# An antibody Fv against the Prunus armeniaca PB1 domain-containing protein

Target, the PB1 domain-containing protein of Prunus armeniaca: MCGFRPAGDEAGFSIQMYHNGEIRGNYYVNGSVDWFDYCDKDRMSMTEIDAMVKELGHEGFINYWYNIPGDSFDDGLVKLSEDTDVLDMLVFVPDTRVINIFLEHVLACSQE

Starting Fv, numbered sequentially along each chain: VH: EVKLVESGGDLVKPGGSLKLSCAASGFTFSDSYMSWVRQTPDKRLEWVATIFSRASSTYYPDSVKGRFTISRDNAKNTLYLQIDSLKSEDTAIYFCARLNHPITFKYWGQGTSVTVSS VL: DIVMTQSPATLSVTPGDRVSLSCRASQTIGDKLHWYQQKSHESPRLLIKFASTLVSGIPSRFSGSGSGSDFTLSINSVEPEDVGVYYCQNGRPLSITFGGGTKLEIK

All structures and effects described here are computed predictions, and none has been confirmed by experiment.

## The heavy-chain loops facing F92 and D95

Round 1 pairs H:Y33I in CDR-H1 with L:L94V in CDR-L3 (H: and L: mark the heavy and light chains; unprefixed residues are the target's). The variant is expected to be a much weaker binder than the starting design, which remains the baseline. H:Y33 packs against F92 and D95 and hydrogen-bonds to D95, while L:L94 rests on V91. The shorter, β-branched replacements may fit these helical residues poorly, but no reliable pose emerges to confirm this.

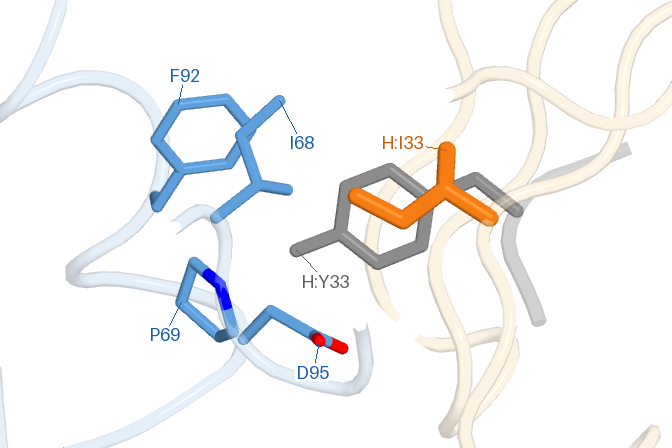
H:Y33I near I68, F92 and D95, with the old side chain in gray, the new one in orange and target residues in blue. Throughout, dashed lines are the polar contacts of just the one model drawn; a bond that most other predictions lack is treated as absent in the text.

Round 2 combines H:F52Y in CDR-H2, H:P102H in CDR-H3 and L:K49Y in the framework, and a much weaker binder is expected. In the baseline, H:F52 lies against F92 and D95, H:P102 meets V78, and L:K49 hydrogen-bonds to the D74 backbone. Each swap adds bulk, though the complex is too uncertain to show a clash.

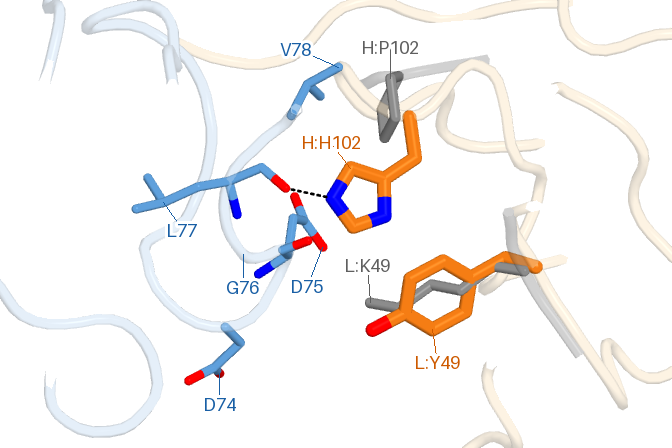
H:P102H and L:K49Y beside the target stretch from D74 to V78.

With H:Y33L, H:F52T and the CDR-H3 swap H:Y107H, round 3 is also expected to be a much weaker binder. Both aromatic rings facing F92 and D95 are removed at once, whereas H:Y107 only grazes D75. Without a dependable pose, the cause stays open.

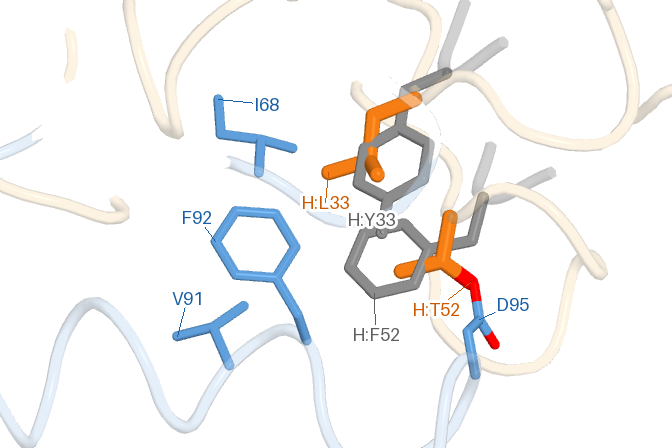
H:Y33L and H:F52T near V91, F92 and D95.

Round 4 makes H:S53A and H:A55S in CDR-H2. The result is expected to be a stronger binder and becomes the baseline. H:A53 trades the serine's side-chain hydrogen bond to D95 for a backbone one, while H:S55 keeps its backbone bond to D95 and adds one from its hydroxyl. Together, the swaps probably arrange the loop's donors better around the carboxylate.

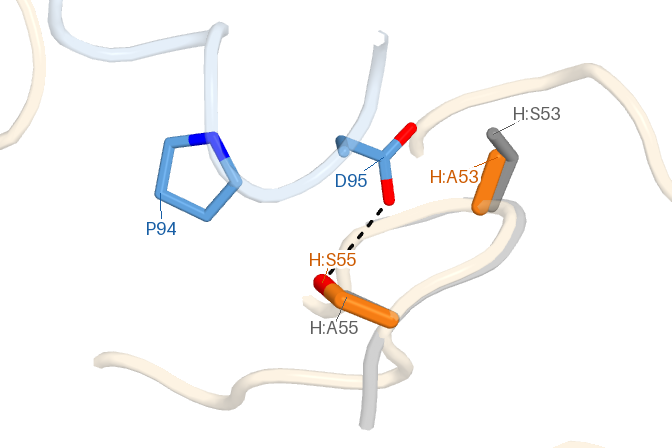
H:S53A and H:A55S beside P94 and D95.

## CDR-H2 and the basic residues of the light chain

Round 5 introduces H:F52L, the CDR-L2 swaps L:F50W and L:S56Y, and L:R92G in CDR-L3. This design is expected to be a much weaker binder. In the baseline, L:F50 covers V78, L:S56 brushes D74, and L:R92 packs and forms a salt bridge with D88. Glycine cannot supply that bridge, one plausible cost in a complex that no longer settles into a clear pose.

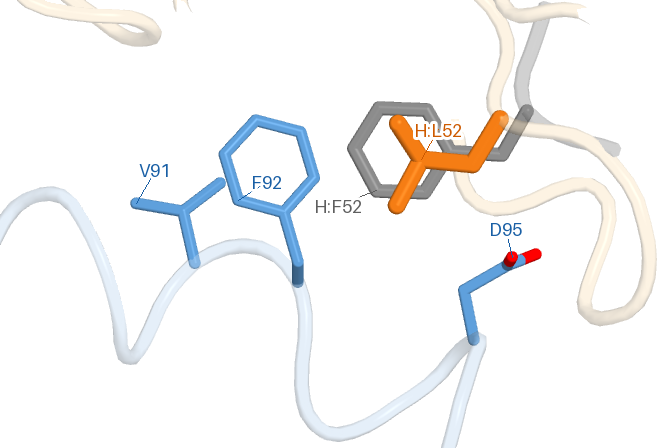
H:F52L near V91, F92 and D95.

In round 6, the CDR-H2 pair H:F52L and H:R54K gives what is expected to be a weaker binder. H:K54 preserves the backbone hydrogen bond to D95, but H:L52 touches only D95, losing F92, and H:Y33 no longer hydrogen-bonds to D95. These losses may outweigh the relief of a like-charge contact between L:D31 and D85.

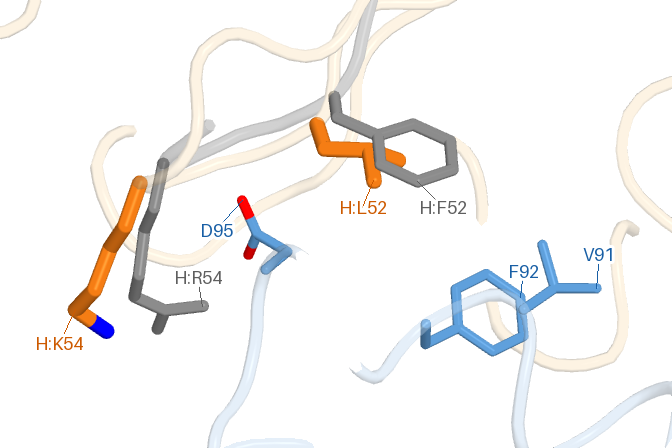
H:F52L and H:R54K with V91, F92 and D95.

Round 7 tries H:F52Y, H:R54G, L:K49R and L:L94P, with a much weaker binder expected. The original residues contact F92, D95, the D74 backbone and V91. Glycine can loosen a loop and proline can constrain one, but the placement is too uncertain to test either idea.

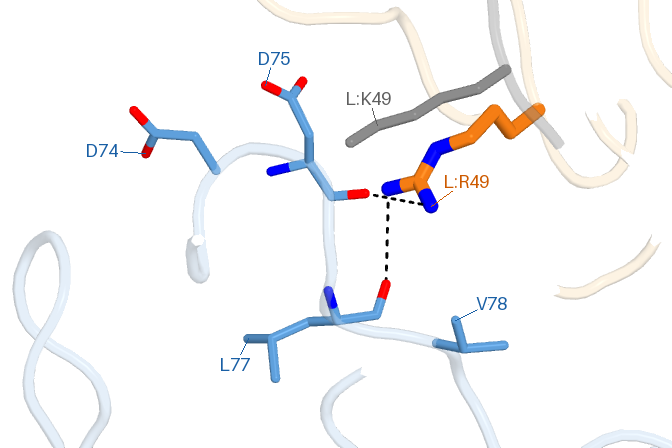
L:K49R near D74, D75, L77 and V78.

Round 8 brings together H:Y33H, H:A53G, L:K32R in CDR-L1 and L:R92F. It too is expected to be a much weaker binder, and it yields no trustworthy pose. The heavy-chain swaps alter residues that bond to D95, while L:K32 and L:R92 pair with D85 and D88, respectively. Arginine keeps the first charge, but phenylalanine removes the second.

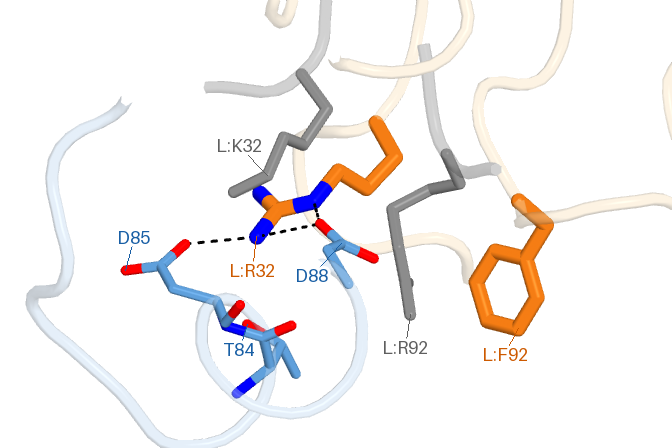
L:K32R and L:R92F facing T84, D85 and D88.

For H:R54W with L:K32S, in round 9, the expectation is a much weaker binder. H:W54 retains the backbone bond and adds packing on D95, and H:H101 in CDR-H3 gains contact with G76 and V78. The short, neutral L:S32, however, loses the D85 salt bridge and scarcely reaches D88. That loss is a likely cause, although the tryptophan may contribute.

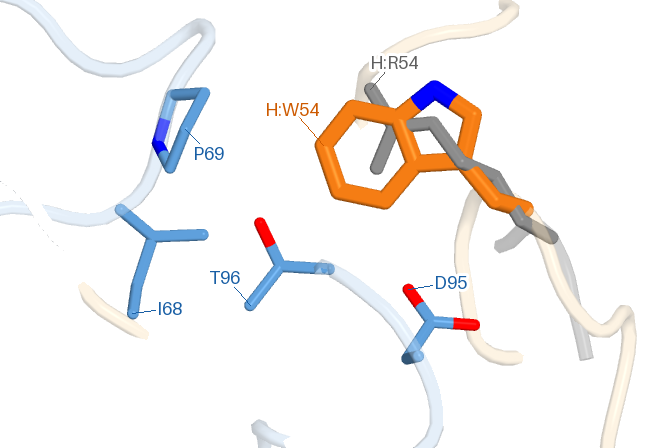
H:R54W near I68, P69, D95 and T96.

## The loops around V78, D88 and V91

Round 10 repeats H:F52L and H:R54K, adding H:P102T and the CDR-L3 swap L:G91A. This combination is expected to be a stronger binder, and all its swaps enter the baseline. H:L52 now holds both F92 and D95, H:K54 keeps its backbone bond, and H:T102 reaches G76 as well as V78. H:S55 gains packing on P94 and D95, and H:Y59 on V91. The L:D31 repulsion with D85 disappears, as do the H:Y33 hydrogen bond to D95 and the H:K106 salt bridge with D75.

The difference from round 6 lies in H:P102T, L:G91A or both. L:A91 makes no steady target contact, so any effect it has is presumably indirect, perhaps through loop shape.

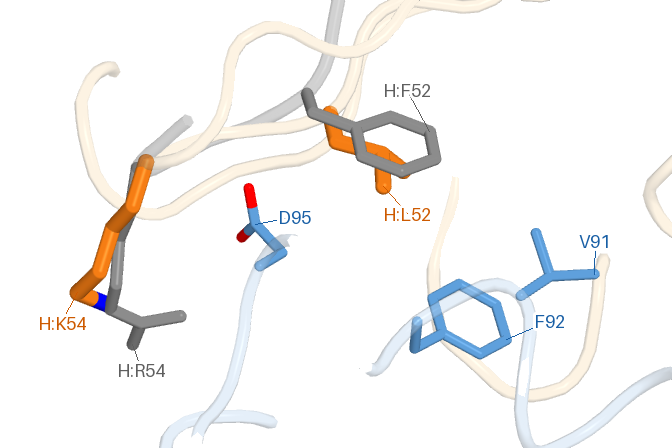
H:F52L and H:R54K beside V91, F92 and D95.

Round 11, with H:S55E and the CDR-L3 swap L:P93Y, is expected to give a much weaker binder. Glutamate puts a negative charge where serine donates a hydrogen bond to D95, and tyrosine replaces a compact ring seated on D88 and V91. Repulsion and crowding are both plausible, but no firm pose is available to distinguish them.

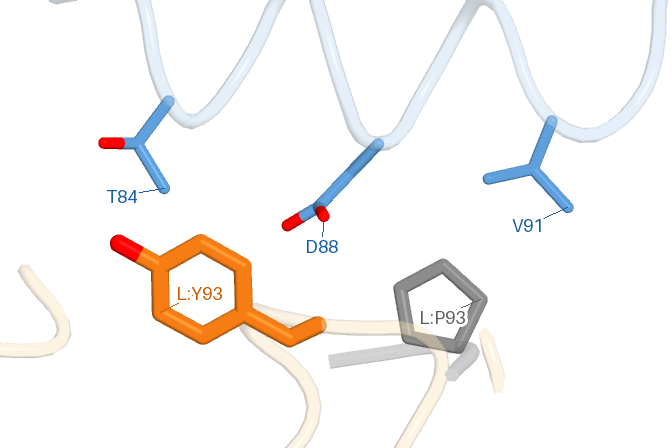
L:P93Y, laid onto the baseline pose, near T84, D88 and V91.

Round 12 makes H:L52W, H:S57T and H:Y59M in CDR-H2, along with L:F50L. A weaker binder is expected. H:W52 extends its packing to V91, L:K32 gains a salt bridge with D88, and H:T57 stays marginal at P94. However, H:M59 only skims V91, L:L50 gives up V78 for a faint touch on L77, and H:S55 stops packing on D95. The rings at H:59 and L:50 may cover the two valines better than these aliphatic replacements.

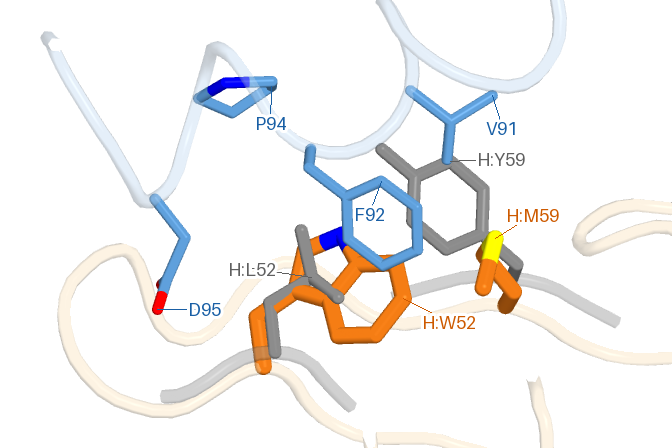
H:L52W and H:Y59M with V91, F92, P94 and D95.

The round 13 variant, carrying H:N100D in CDR-H3 and L:R92K, is expected to be a much weaker binder and has no well-defined pose. H:N100 packs on and hydrogen-bonds to D75, which an aspartate could repel. Lysine keeps the charge facing D88 but lacks arginine's broad guanidinium group, so either swap could be responsible.

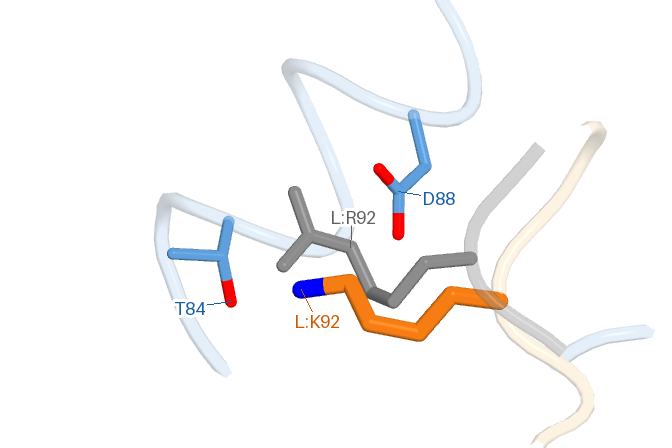
L:R92K near T84 and D88.

In round 14, H:L52F, H:K54L, H:Y59L and L:P93L produce a design expected to be a weaker binder. H:L54 keeps the backbone bond and adds packing on D95, while L:L93 stays on D88, bonds to it through the backbone and exchanges V91 for L87. H:F52 misses F92, H:L59 leaves V91, and H:S55 loses its packing on P94 and D95. Thinner coverage of this helix may explain the decline.

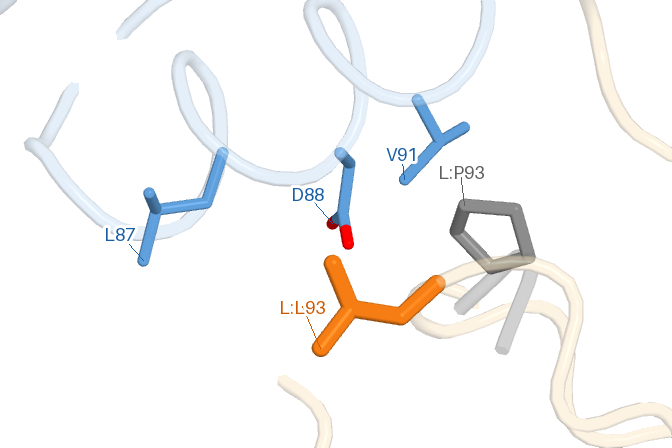
L:P93L beside L87, D88 and V91.

Round 15 applies L:F50R, L:R92Y and L:P93L, and the expected result is a much weaker binder. A charge replaces the ring on hydrophobic V78, the D88 salt bridge loses its arginine, and the proline on D88 and V91 goes. These are possible costs only, since the complex cannot be placed reliably.

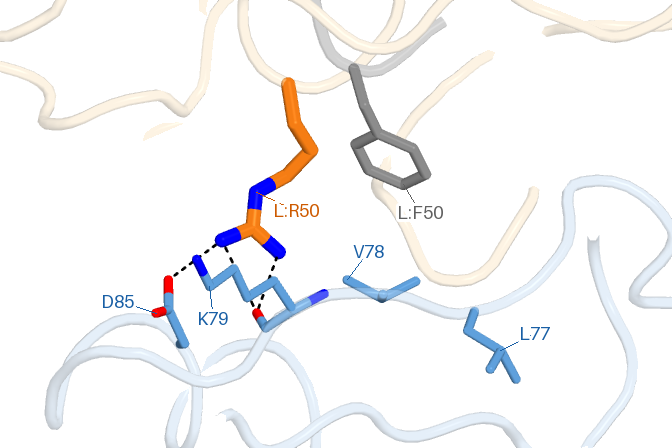
L:F50R near L77, V78, K79 and D85.

## The heavy chain between D71 and D95

Round 16 combines H:Y33L, H:S56G in CDR-H2 and H:N100S. Expected to be a stronger binder, it takes over as the baseline. H:L33 keeps F92 but leaves D95, and H:G56 grazes D95 as the serine does. H:S100 gives up the hydrogen bond to D75 and hardly meets it. H:L52 also loses F92, and H:H101 loses N67 and a bond to the G76 backbone. These contacts do not explain the gain, though they show that H:33 need not be aromatic in this setting.

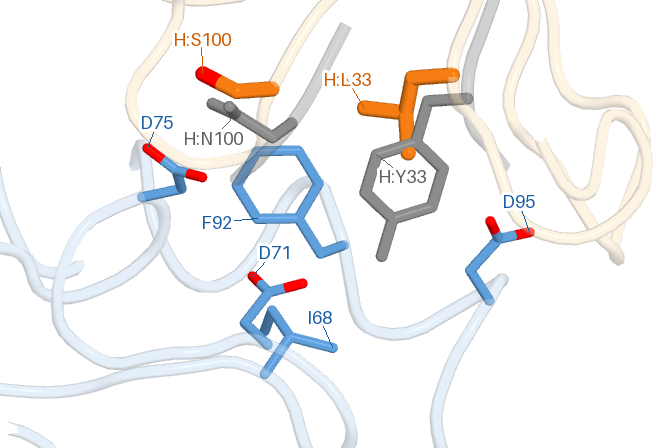
H:Y33L and H:N100S with I68, D71, D75, F92 and D95.

Round 17 tests H:L52E with L:L94F, which is expected to be a much weaker binder. H:E52 still packs on D95 but brings a like charge close to it, the most evident liability. L:F94 maintains contact with V91, while H:Y59 loses V91 and L:K32 loses its packing on V78.

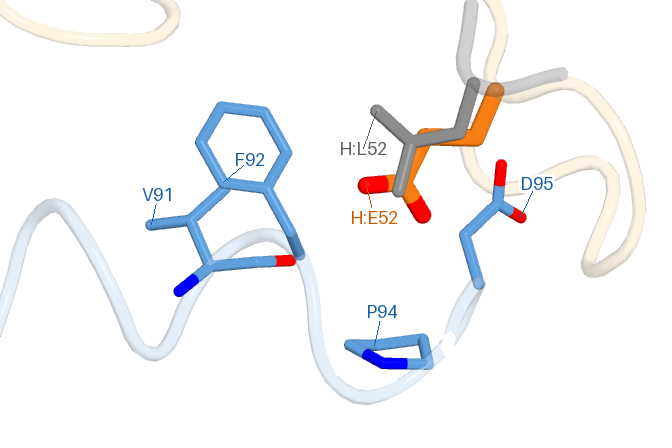
H:L52E near V91, F92, P94 and D95.

With H:S55G, H:H101Y and L:K32R, round 18 is expected to yield a much weaker binder. H:G55 loses its packing on P94 and its hydrogen bonds to D95. H:Y101 still packs on I68, D71 and F92 but lacks histidine's hydrogen bond to D71. L:R32 keeps the D85 salt bridge and a bond to the K79 backbone, but leaves V78. The missing hydrogen bonds probably outweigh new contacts from H:L52 to F92 and from H:Y59 to the V91 backbone.

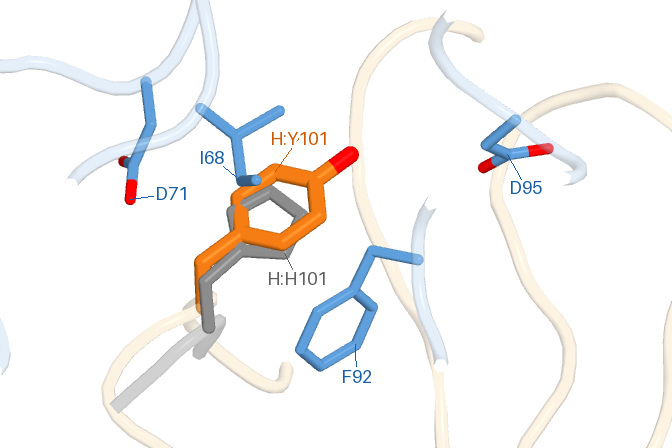
H:H101Y among I68, D71, F92 and D95.

## The whole interface

The best design is that of round 16, which carries H:Y33L, H:F52L, H:S53A, H:R54K, H:A55S, H:S56G, H:N100S, H:P102T and L:G91A. Its interface is confidently predicted, and it is expected to be a much stronger binder than the start.

Final Fv: VH: EVKLVESGGDLVKPGGSLKLSCAASGFTFSDSLMSWVRQTPDKRLEWVATILAKSGSTYYPDSVKGRFTISRDNAKNTLYLQIDSLKSEDTAIYFCARLSHTITFKYWGQGTSVTVSS VL: DIVMTQSPATLSVTPGDRVSLSCRASQTIGDKLHWYQQKSHESPRLLIKFASTLVSGIPSRFSGSGSGSDFTLSINSVEPEDVGVYYCQNARPLSITFGGGTKLEIK

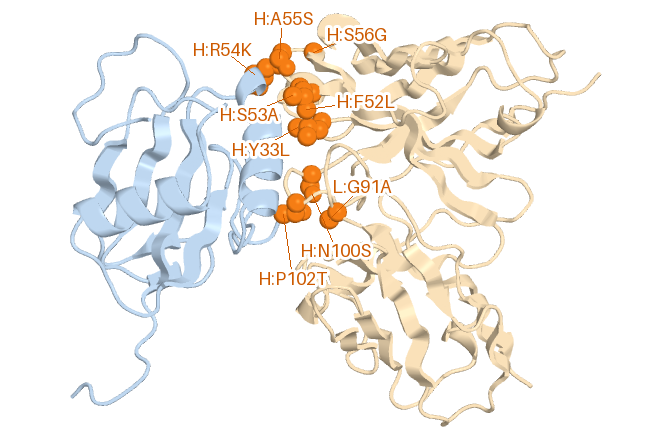
The final complex, with the target in pale blue, the binder in pale orange and side chains that differ from the start as orange spheres.

Because swaps always come in groups, preferences at single positions are inferences. At D95, the predictions favor backbone donors from H:53 to H:55 and a serine hydroxyl at H:55, with an uncharged residue such as H:L52 alongside. The hydrophobic surface favors H:L33 on F92, H:Y59, L:P93 and L:L94 on V91, and L:F50 and H:T102 on V78. Histidine suits H:101, where it packs on I68 and F92 and hydrogen-bonds to D71. The acidic helix favors L:K32 opposite D85 and L:R92 opposite D88, while L:K49 reaches the D74 backbone.

The predictions disfavor designs that put acidic side chains beside D95 or D75, remove the light chain's positive charges, or strip the rings from V78 and V91. Even charge-preserving swaps at L:32, L:49 and L:92 appear only in variants expected to be much weaker binders.